# Side-chain changes in a nanobody modelled against ribonuclease VapC

Target, bacterial ribonuclease VapC: MRVFLDTNVLVAAFATRGLCADVLRDVLAEHELVVGEVVLAELGRALTRRLRLPETAVEEILEFLREHEVVPKPKEPASLPVRDLADRWILASALAARANVLITGDRDLLDIAAPAPLRILDPRAFWELARRRR

Starting nanobody binder, numbered sequentially: QVQLVESGGGLVQVGGSLRLSCVVSGSISSGYEIGWYRQAPGKRREMVADILVSGQTDYAGSVKGRFTISRDNAKKTSYLQMNNVKPEDTGVYYCRLIKRGSYWGQGTQVTVSS

Predicted starting complex, target first:
């Protein structure tokens, strides 16, 4: 599957060993990671400011992610009724990436999962799906 | 074209130490996750230790404090230092590299004798 991870899932995956780190590992091993420029920009700021990672570690993480498929910022945010503008850019990026799955902990995105043209799952739901298919 | 070759397995006494090596060869850029897994007879392959792209290490609860994973990027080599080994550490130890997909070595047998 083509899997798009939102910024906060990636932040959590690099912040601590846990569910998001396991999800990222599974996506890297068994699926195709697709990334948006919107997400990479947000991630770079978060790794520096929130996690206080050294510049070299931040650069290595971003370089690693850029070796995967990276889509540019879309021309328009998604038109679906999502309250937060940032979430609309994330959704538009996942659609532009032709992702099969968007993995997010954001309730606003999860609440529109039924009408959305791609699957929107939280990290736990994705992890349980991955376990059953193995 | 990426290949992983494990070495350093063998017979070790309970409470003893052993160091496993995994050499990465082939055409691959830096920036990959590398780790060690093991499989006892009749059991599922389980994660033992890994090093994330960030440099963070992770360990299975059963080996924390006894095993140490490290890597030498200049030599393209990962090490698993196994100290205070127990009978339940017996199995085939595999090196795994994750970047785009997953690569496995052929494995090296570790046997802990009492």
């Amino acid at each position: 599957m083509r899997v798009f991870l939102d910024t906060n899932v990636l932040v959590a995956a690099f912040a601590t060993r846990g569910l998001c780190a396991d999800v990222l590992r599974d996506v890297l091993a068994e699926h195709e990671l697709v990334v948006g420029e919107v997400v990479l920009a947000e991630l770079g700021r978060a790794l520096t400011r929130r996690l206080r990672l050294p510049e070299t570690a931040v650069e290595e993480i971003l370089e690693f992610l850029r070796e995967h498929e990276v889509v540019p910022k879309p021309k328009e945010p998604a038109s679906l009724p999502v309250r937060d503008l940032a979430d609309r850019w994330i959704l538009a990026s996942a659609l532009a990436a032709r992702a099969n799955v968007l993995i997010t902990g954001d309730r606003d995105l999860l609440d529109i999962a039924a009408p959305a043209p791609l699957r929107i799952l939280d990290p736990r739901a994705f992890w349980e799906l991955a376990r059953r298919r193995r | 074209q990426v290949q992983l070759v494990e070495s350093g397995g063998g017979l070790v006494q309970v409470g003893g130490s052993l160091r496993l090596s995994c050499v990465v060869s082939g055409s691959i850029s830096s920036g990959y996750e590398i780790g060690w897994y093991r499989q006892a007879p009749g059991k599922r392959r389980e994660m033992v230790a890994d090093i994330l792209v960030s440099g963070q290490t992770d360990y299975a609860g059963s080996v924390k404090g006894r095993f140490t994973i490290s890597r030498d990027n200049a030599k393209k080599t990962s090490y698993l230092q196994m100290n205070n080994v127990k009978p339940e550490d017996t199995g085939v130890y595999y090196c795994r590299l994750i970047k785009r997909g997953s690569y496995w070595g052929q494995g090296t047998q570790v046997t802990v004798s009492s």

All structures and binding effects described here are computed predictions, not experimental measurements.

## Trial 1: L52F + D58P + K99H

The L52F + D58P + K99H variant is predicted to bind less tightly than the parent sequence, the best design so far. It cannot be placed reliably on the target. Binder D58 (CDR2) and K99 (CDR3) form salt bridges with target R17 and E67, respectively, which proline and a mostly neutral histidine are unlikely to preserve. Binder L52 only grazes target A13 and R25.

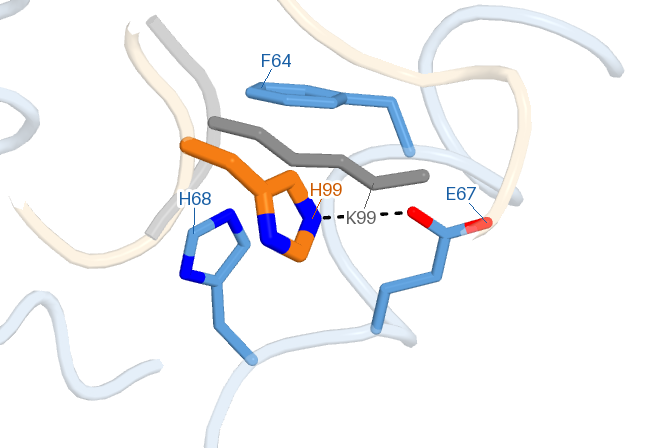
K99H near target F64, E67 and H68, with the old side chain gray, the new one orange and target residues blue. Only one of the repeated predictions is pictured each time, with dashes for its possible hydrogen bonds; the discussion ignores those that don't recur across predictions.

## Trial 2: E33L + Q56N + D58R

With E33L + Q56N + D58R installed, the nanobody is predicted to be a superior binder, and it becomes the parent sequence. The pose shifts. In CDR1, L33 trades a salt bridge with target R25 for packing against it. Binder Q56 hydrogen-bonds to the backbone of target A15, whereas the shorter N56 bonds to the backbone of target A13 and T16 and also contacts R17 and R25. Binder R58 leaves target R17 to pair with D22, lying against R25 despite their like charges. No single change can be credited.

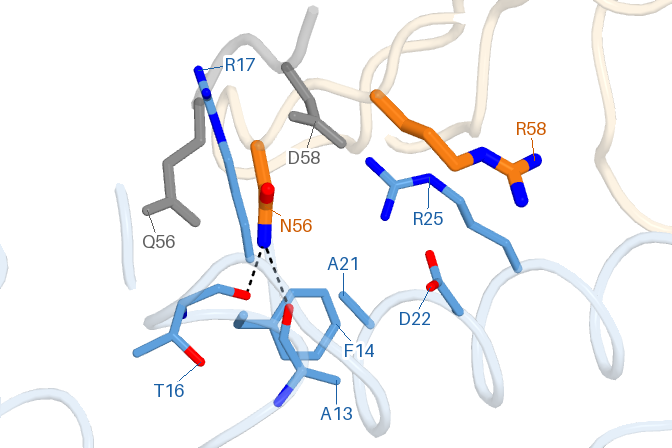
Q56N and D58R with target A13, T16, R17, D22 and R25.

## Trial 3: S30K + R58K + I98T

The computed binding call for S30K + R58K + I98T is essentially no change, and the parent sequence stays. Binder K58 keeps the salt bridge to target D22, T98 meets target L28 and A29 as isoleucine does, and K30 merely brushes target E60. The preserved contacts probably explain the tie.

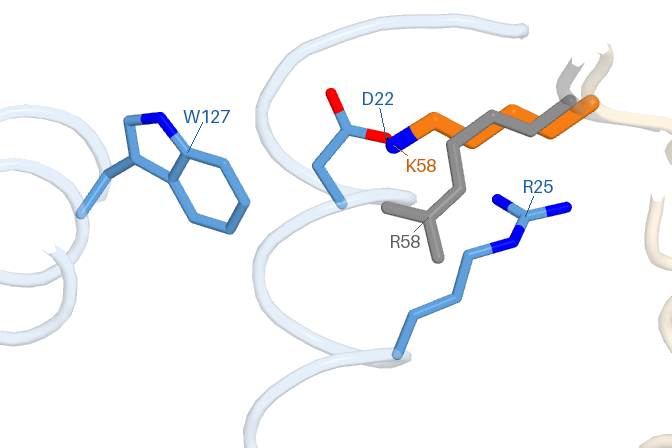
R58K with target D22 and R25.

## Trial 4: D50W + T57W + K99F

Given D50W + T57W + K99F, the variant is expected to fall far short of the parent sequence in binding. No dependable pose emerges. Aromatic rings replace binder side chains that form salt bridges (D50 with target R25, K99 with target E67) or a hydrogen bond (T57 with target R17). Lost charge pairing and added bulk may both contribute.

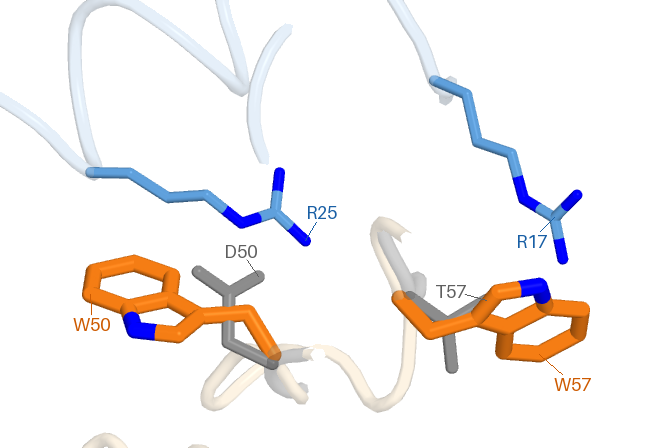
D50W and T57W near target R17 and R25, with the variant overlaid on the earlier pose.

## Trial 5: Y32E + D50Q

Modelling suggests that, upon Y32E + D50Q, the binder loses much of its affinity. Its placement becomes uncertain. Binder Y32 rests against target F64 and hydrogen-bonds to E67, surroundings that probably disfavor an acid. Binder Q50 lacks the charge that pairs with target R25.

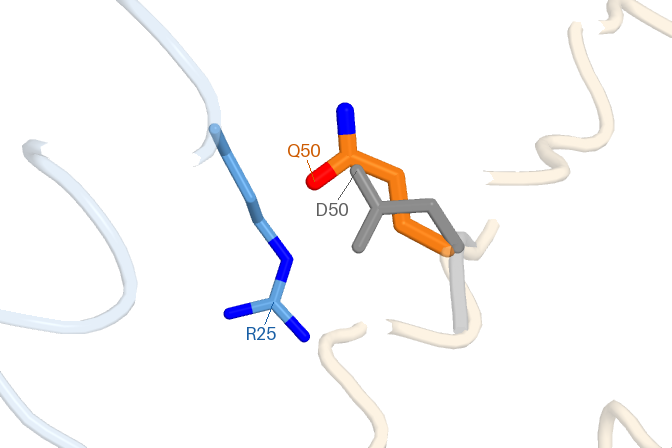
D50Q near target R25, with the variant overlaid on the earlier pose.

## Trial 6: K99L + R100H

The K99L + R100H variant may well bind far less tightly than the parent sequence, according to the prediction. It finds no convincing pose. Binder R100 only skims target H68, so losing the salt bridge between binder K99 and target E67 is the likelier cause.

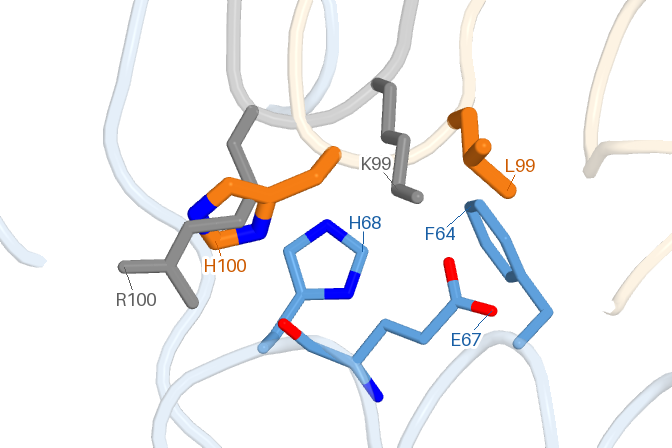
K99L and R100H near target F64, E67 and H68.

## Trial 7: L52Y + N56W

With L52Y + N56W installed, the nanobody is predicted to be a roughly equivalent binder, and the parent sequence is retained. Binder position 52 moves from target L24 and R25 to R17, while W56 lies against target A15 and R17 and bonds to the A15 backbone. Binder L33 and D50 lose target R25, but new contacts from binder I28 and S29 around target E67 may compensate.

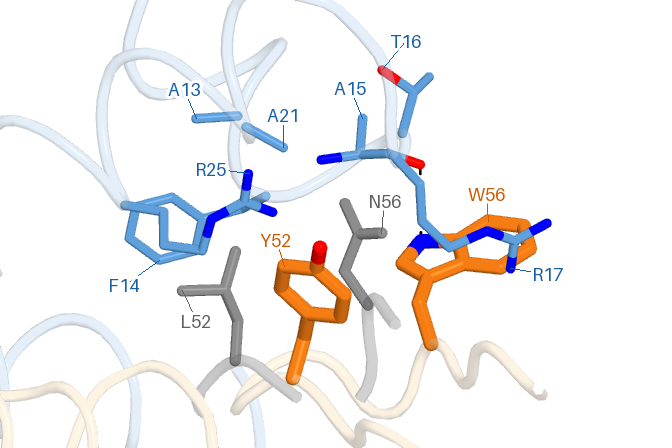
L52Y and N56W with target A15, R17 and R25.

## Trial 8: T57I + R100L

The computed binding call for T57I + R100L is a large gain, and both changes are carried forward. Binder I57 bonds to target R17 through its backbone, replacing the threonine side-chain bond. Binder L100 settles against target E67 and H68, where arginine has little contact. Binder S30 and K99 gain hydrogen bonds to target E60 and H68, respectively, while S54 loses its bond to target F14. Closer CDR3 packing may contribute, although neither change is isolated.

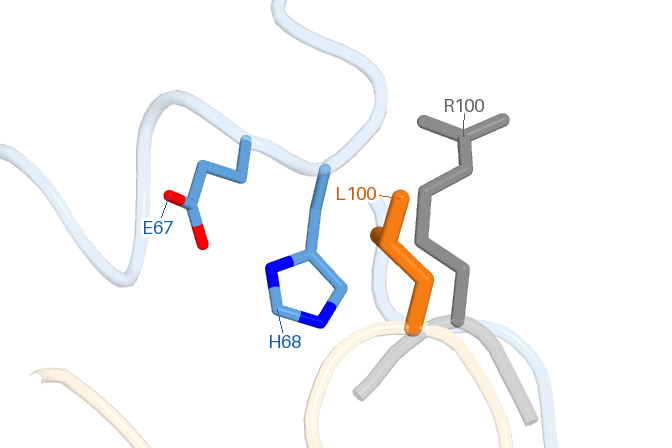
R100L with target E67 and H68.

## Trial 9: N56Q + I57T

Given N56Q + I57T, the variant is expected to bind much more weakly than the parent sequence. The local contacts do not explain this: both binder positions keep their interactions, and Q56 and T57 add hydrogen bonds to target R25 and R17, respectively. Losses elsewhere may matter more, as binder S30, L52 and S54 release target E60, L24 and F14.

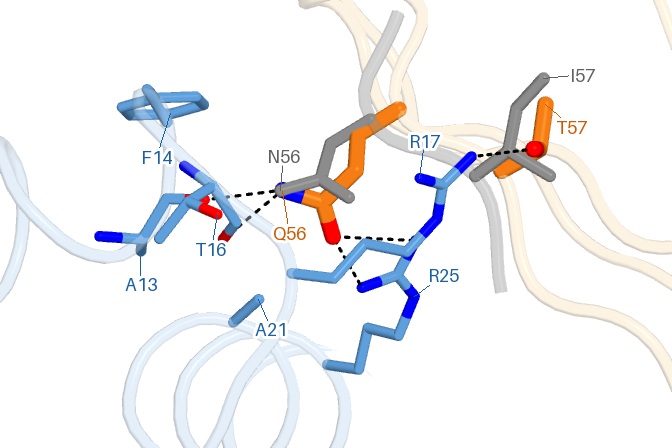
N56Q and I57T with target A13, T16, R17 and R25.

## Trial 10: S30H + R96W

Modelling suggests that, upon S30H + R96W, the binder's affinity drops sharply. No reliable complex is obtained. Histidine may not reproduce the hydrogen bond from binder S30 to target E60. Binder R96 hardly reaches target A29, but tryptophan there could disturb the base of CDR3.

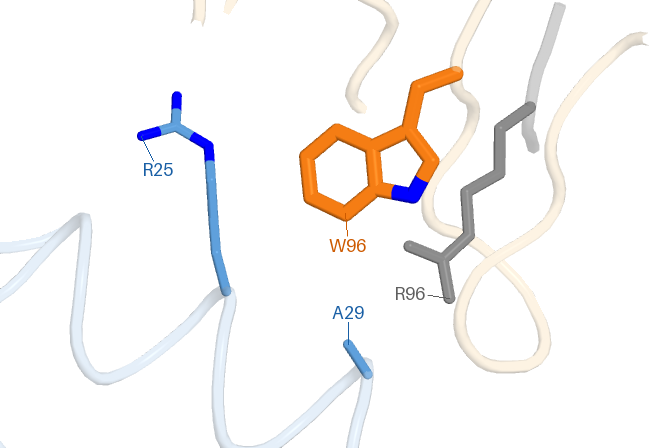
R96W near target R25 and A29.

## Trial 11: S30Y + L52I

The S30Y + L52I variant is predicted to bind far less tightly than the parent sequence. Its pose is unresolved. Tyrosine displaces the small binder side chain bonded to target E60, and isoleucine, branching nearer the backbone, may fit poorly where binder L52 meets target L24 and R25.

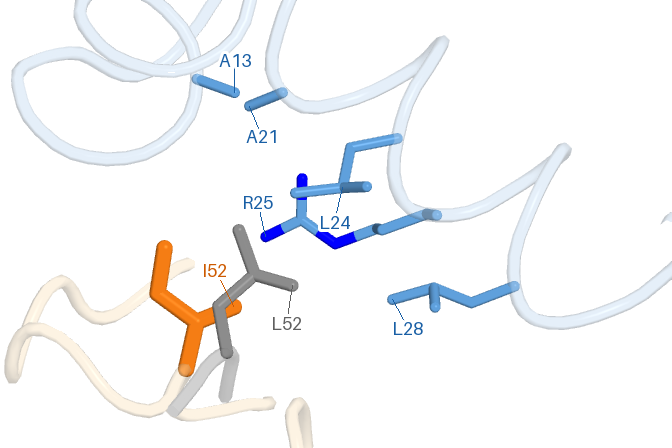
L52I near target L24, R25 and L28.

## Trial 12: S29N + D50G + I57M

With S29N + D50G + I57M installed, the nanobody is predicted to be a markedly inferior binder. It docks in no trustworthy way. Binder S29 has only marginal contact with target E67, and I57 binds target R17 through its backbone. Glycine at 50, which removes both packing and charge pairing with target R25, is therefore the leading suspect.

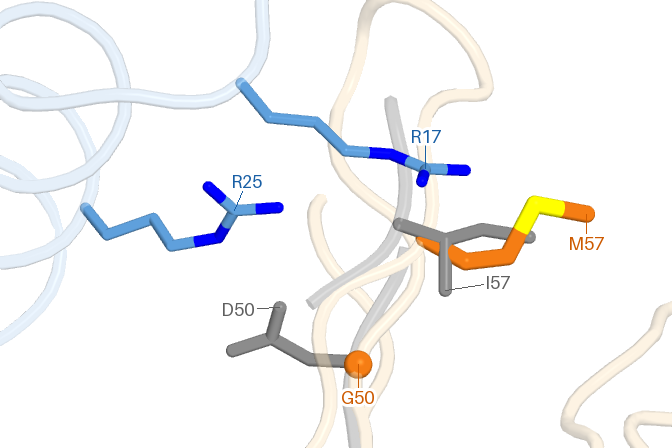
D50G and I57M near target R17 and R25, with the variant overlaid on the earlier pose.

## Trial 13: I57T + R58D

The computed binding call for I57T + R58D is a large loss. Although both changes restore starting residues, the variant cannot be positioned with confidence. Binder D58 would face the like charge of target D22, with which R58 pairs. I57T also appears in trial 9 and may share the blame.

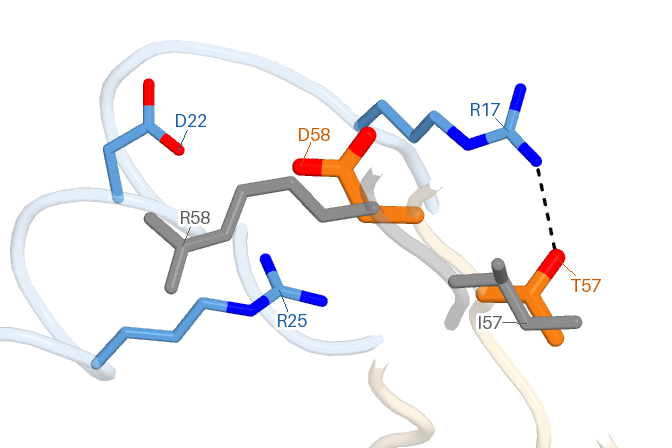
I57T and R58D near target R17, D22 and R25.

## Trial 14: Y32I + S54L + R96M

Given Y32I + S54L + R96M, the variant is expected to fall well below the parent sequence in binding. No credible pose results. Binder S54 sits against target F14 and I61, where leucine may be too large. Binder Y32 and R96 only graze target F64 and A29, so their contacts explain little.

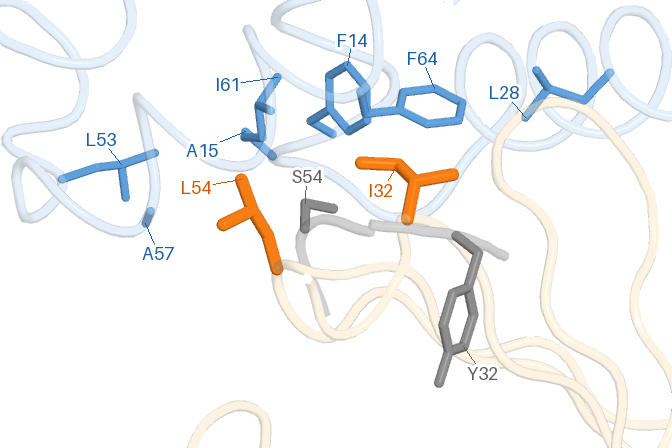
Y32I and S54L near target F14, I61 and F64.

## Trial 15: Y32L + I57Y + L100R

Modelling suggests that, upon Y32L + I57Y + L100R, the binder gains affinity, and this variant becomes the parent sequence. Where tyrosine scarcely meets target F64, binder L32 nestles among target L28, F64, L65 and H68, a largely hydrophobic patch suited to leucine. Binder Y57 both lies against and hydrogen-bonds to target R17. Binder R100 leaves target E67 and H68 for a salt bridge with target E32, and S54 regains its bond to target F14. Together these apparently outweigh the lost links from binder S30 and R58 to target E60 and D22.

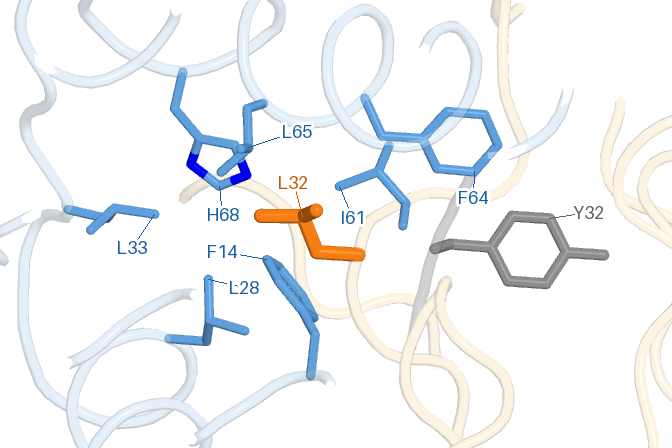
Y32L with target L28, F64, L65 and H68.

## Trial 16: L33N + S54Q + I98L

The L33N + S54Q + I98L variant may well bind far less tightly than the parent sequence, as modelled. Binder position 33 leaves target R25 and L28 for F64, Q54 gives up target F14 and just reaches E60, and L98 loses most of isoleucine's contact with target L28 and A29. Binder L32 also releases target L28 and F64. New polar contacts from binder N56 and R58 seem insufficient to offset the lost packing.

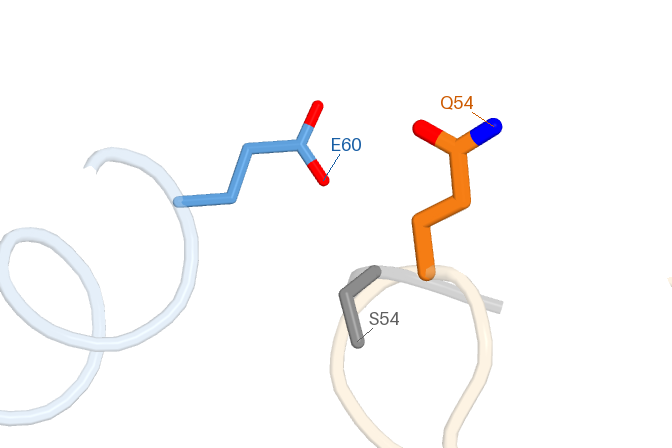
S54Q near target E60, with the old binder overlaid on the new pose.

## Trial 17: S54D + Y57A + R100W

With S54D + Y57A + R100W installed, the nanobody is predicted to be a much poorer binder. Each change plausibly costs something. Binder D54 still touches target F14 but no longer bonds to its backbone, probably because aspartate lacks serine's hydroxyl donor. Binder A57 is too short to hold target R17, and W100 forfeits the salt bridge to target E32.

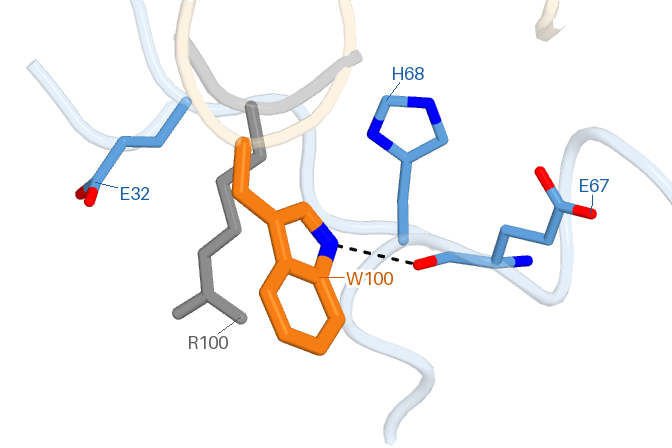
R100W near target E32, E67 and H68.

## Trial 18: L33I + S54D

The computed binding call for L33I + S54D is a large loss. Binder I33 keeps leucine's contacts with target R25 and L28, whereas D54 again lacks the hydrogen bond to target F14. Binder L32 exchanges target L65 and H68 for F14. The recurrence implicates S54D, although an indirect effect of L33I remains possible.

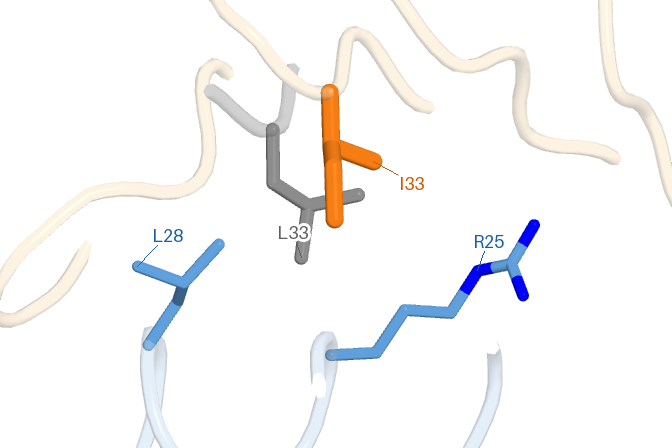
L33I with target R25 and L28.

## Final design and target preferences

The best design is that of trial 15, predicted to bind far better than the start. It carries Y32L + E33L + Q56N + T57Y + D58R, with position 100 restored to arginine.

Final sequence: QVQLVESGGGLVQVGGSLRLSCVVSGSISSGLLIGWYRQAPGKRREMVADILVSGNYRYAGSVKGRFTISRDNAKKTSYLQMNNVKPEDTGVYYCRLIKRGSYWGQGTQVTVSS

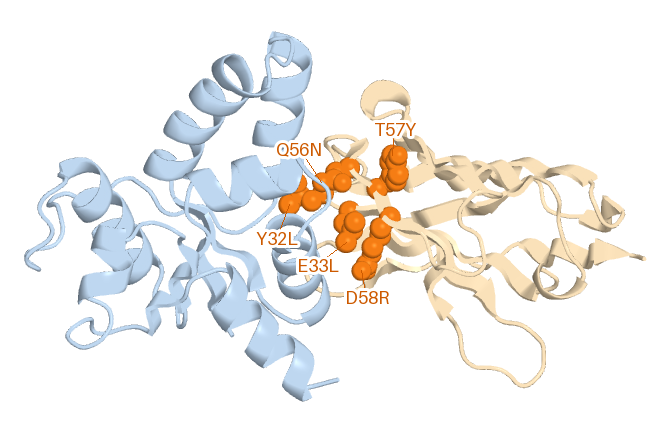
The whole final complex, with the target pale blue, the binder pale orange and side chains that differ from the start as orange spheres.

The predictions favor aliphatic side chains at binder positions 32, 33, 52, 53 and 98, covering target F14, L24, L28, A29, I61, F64 and L65 and the stem of R25. In CDR2, they favor a small hydroxyl at 54 for the target F14 backbone, asparagine at 56 for the target A13 and T16 backbone, and tyrosine at 57 against target R17. The preferred charges are an acid at binder 50 for target R25, a base at 58 near target D22, and lysine at 99 for target E67. Binder position 100 can use arginine to reach target E32 or leucine to cover target E67 and H68.

Since changes always come in groups, these assignments are inferences. The predictions argue against neutralizing D50 or K99, enlarging or charging S54, and placing an acid at 58 in the shifted pose. They also caution against assuming that leucine and isoleucine are interchangeable, or that extra hydrogen bonds make up for lost packing.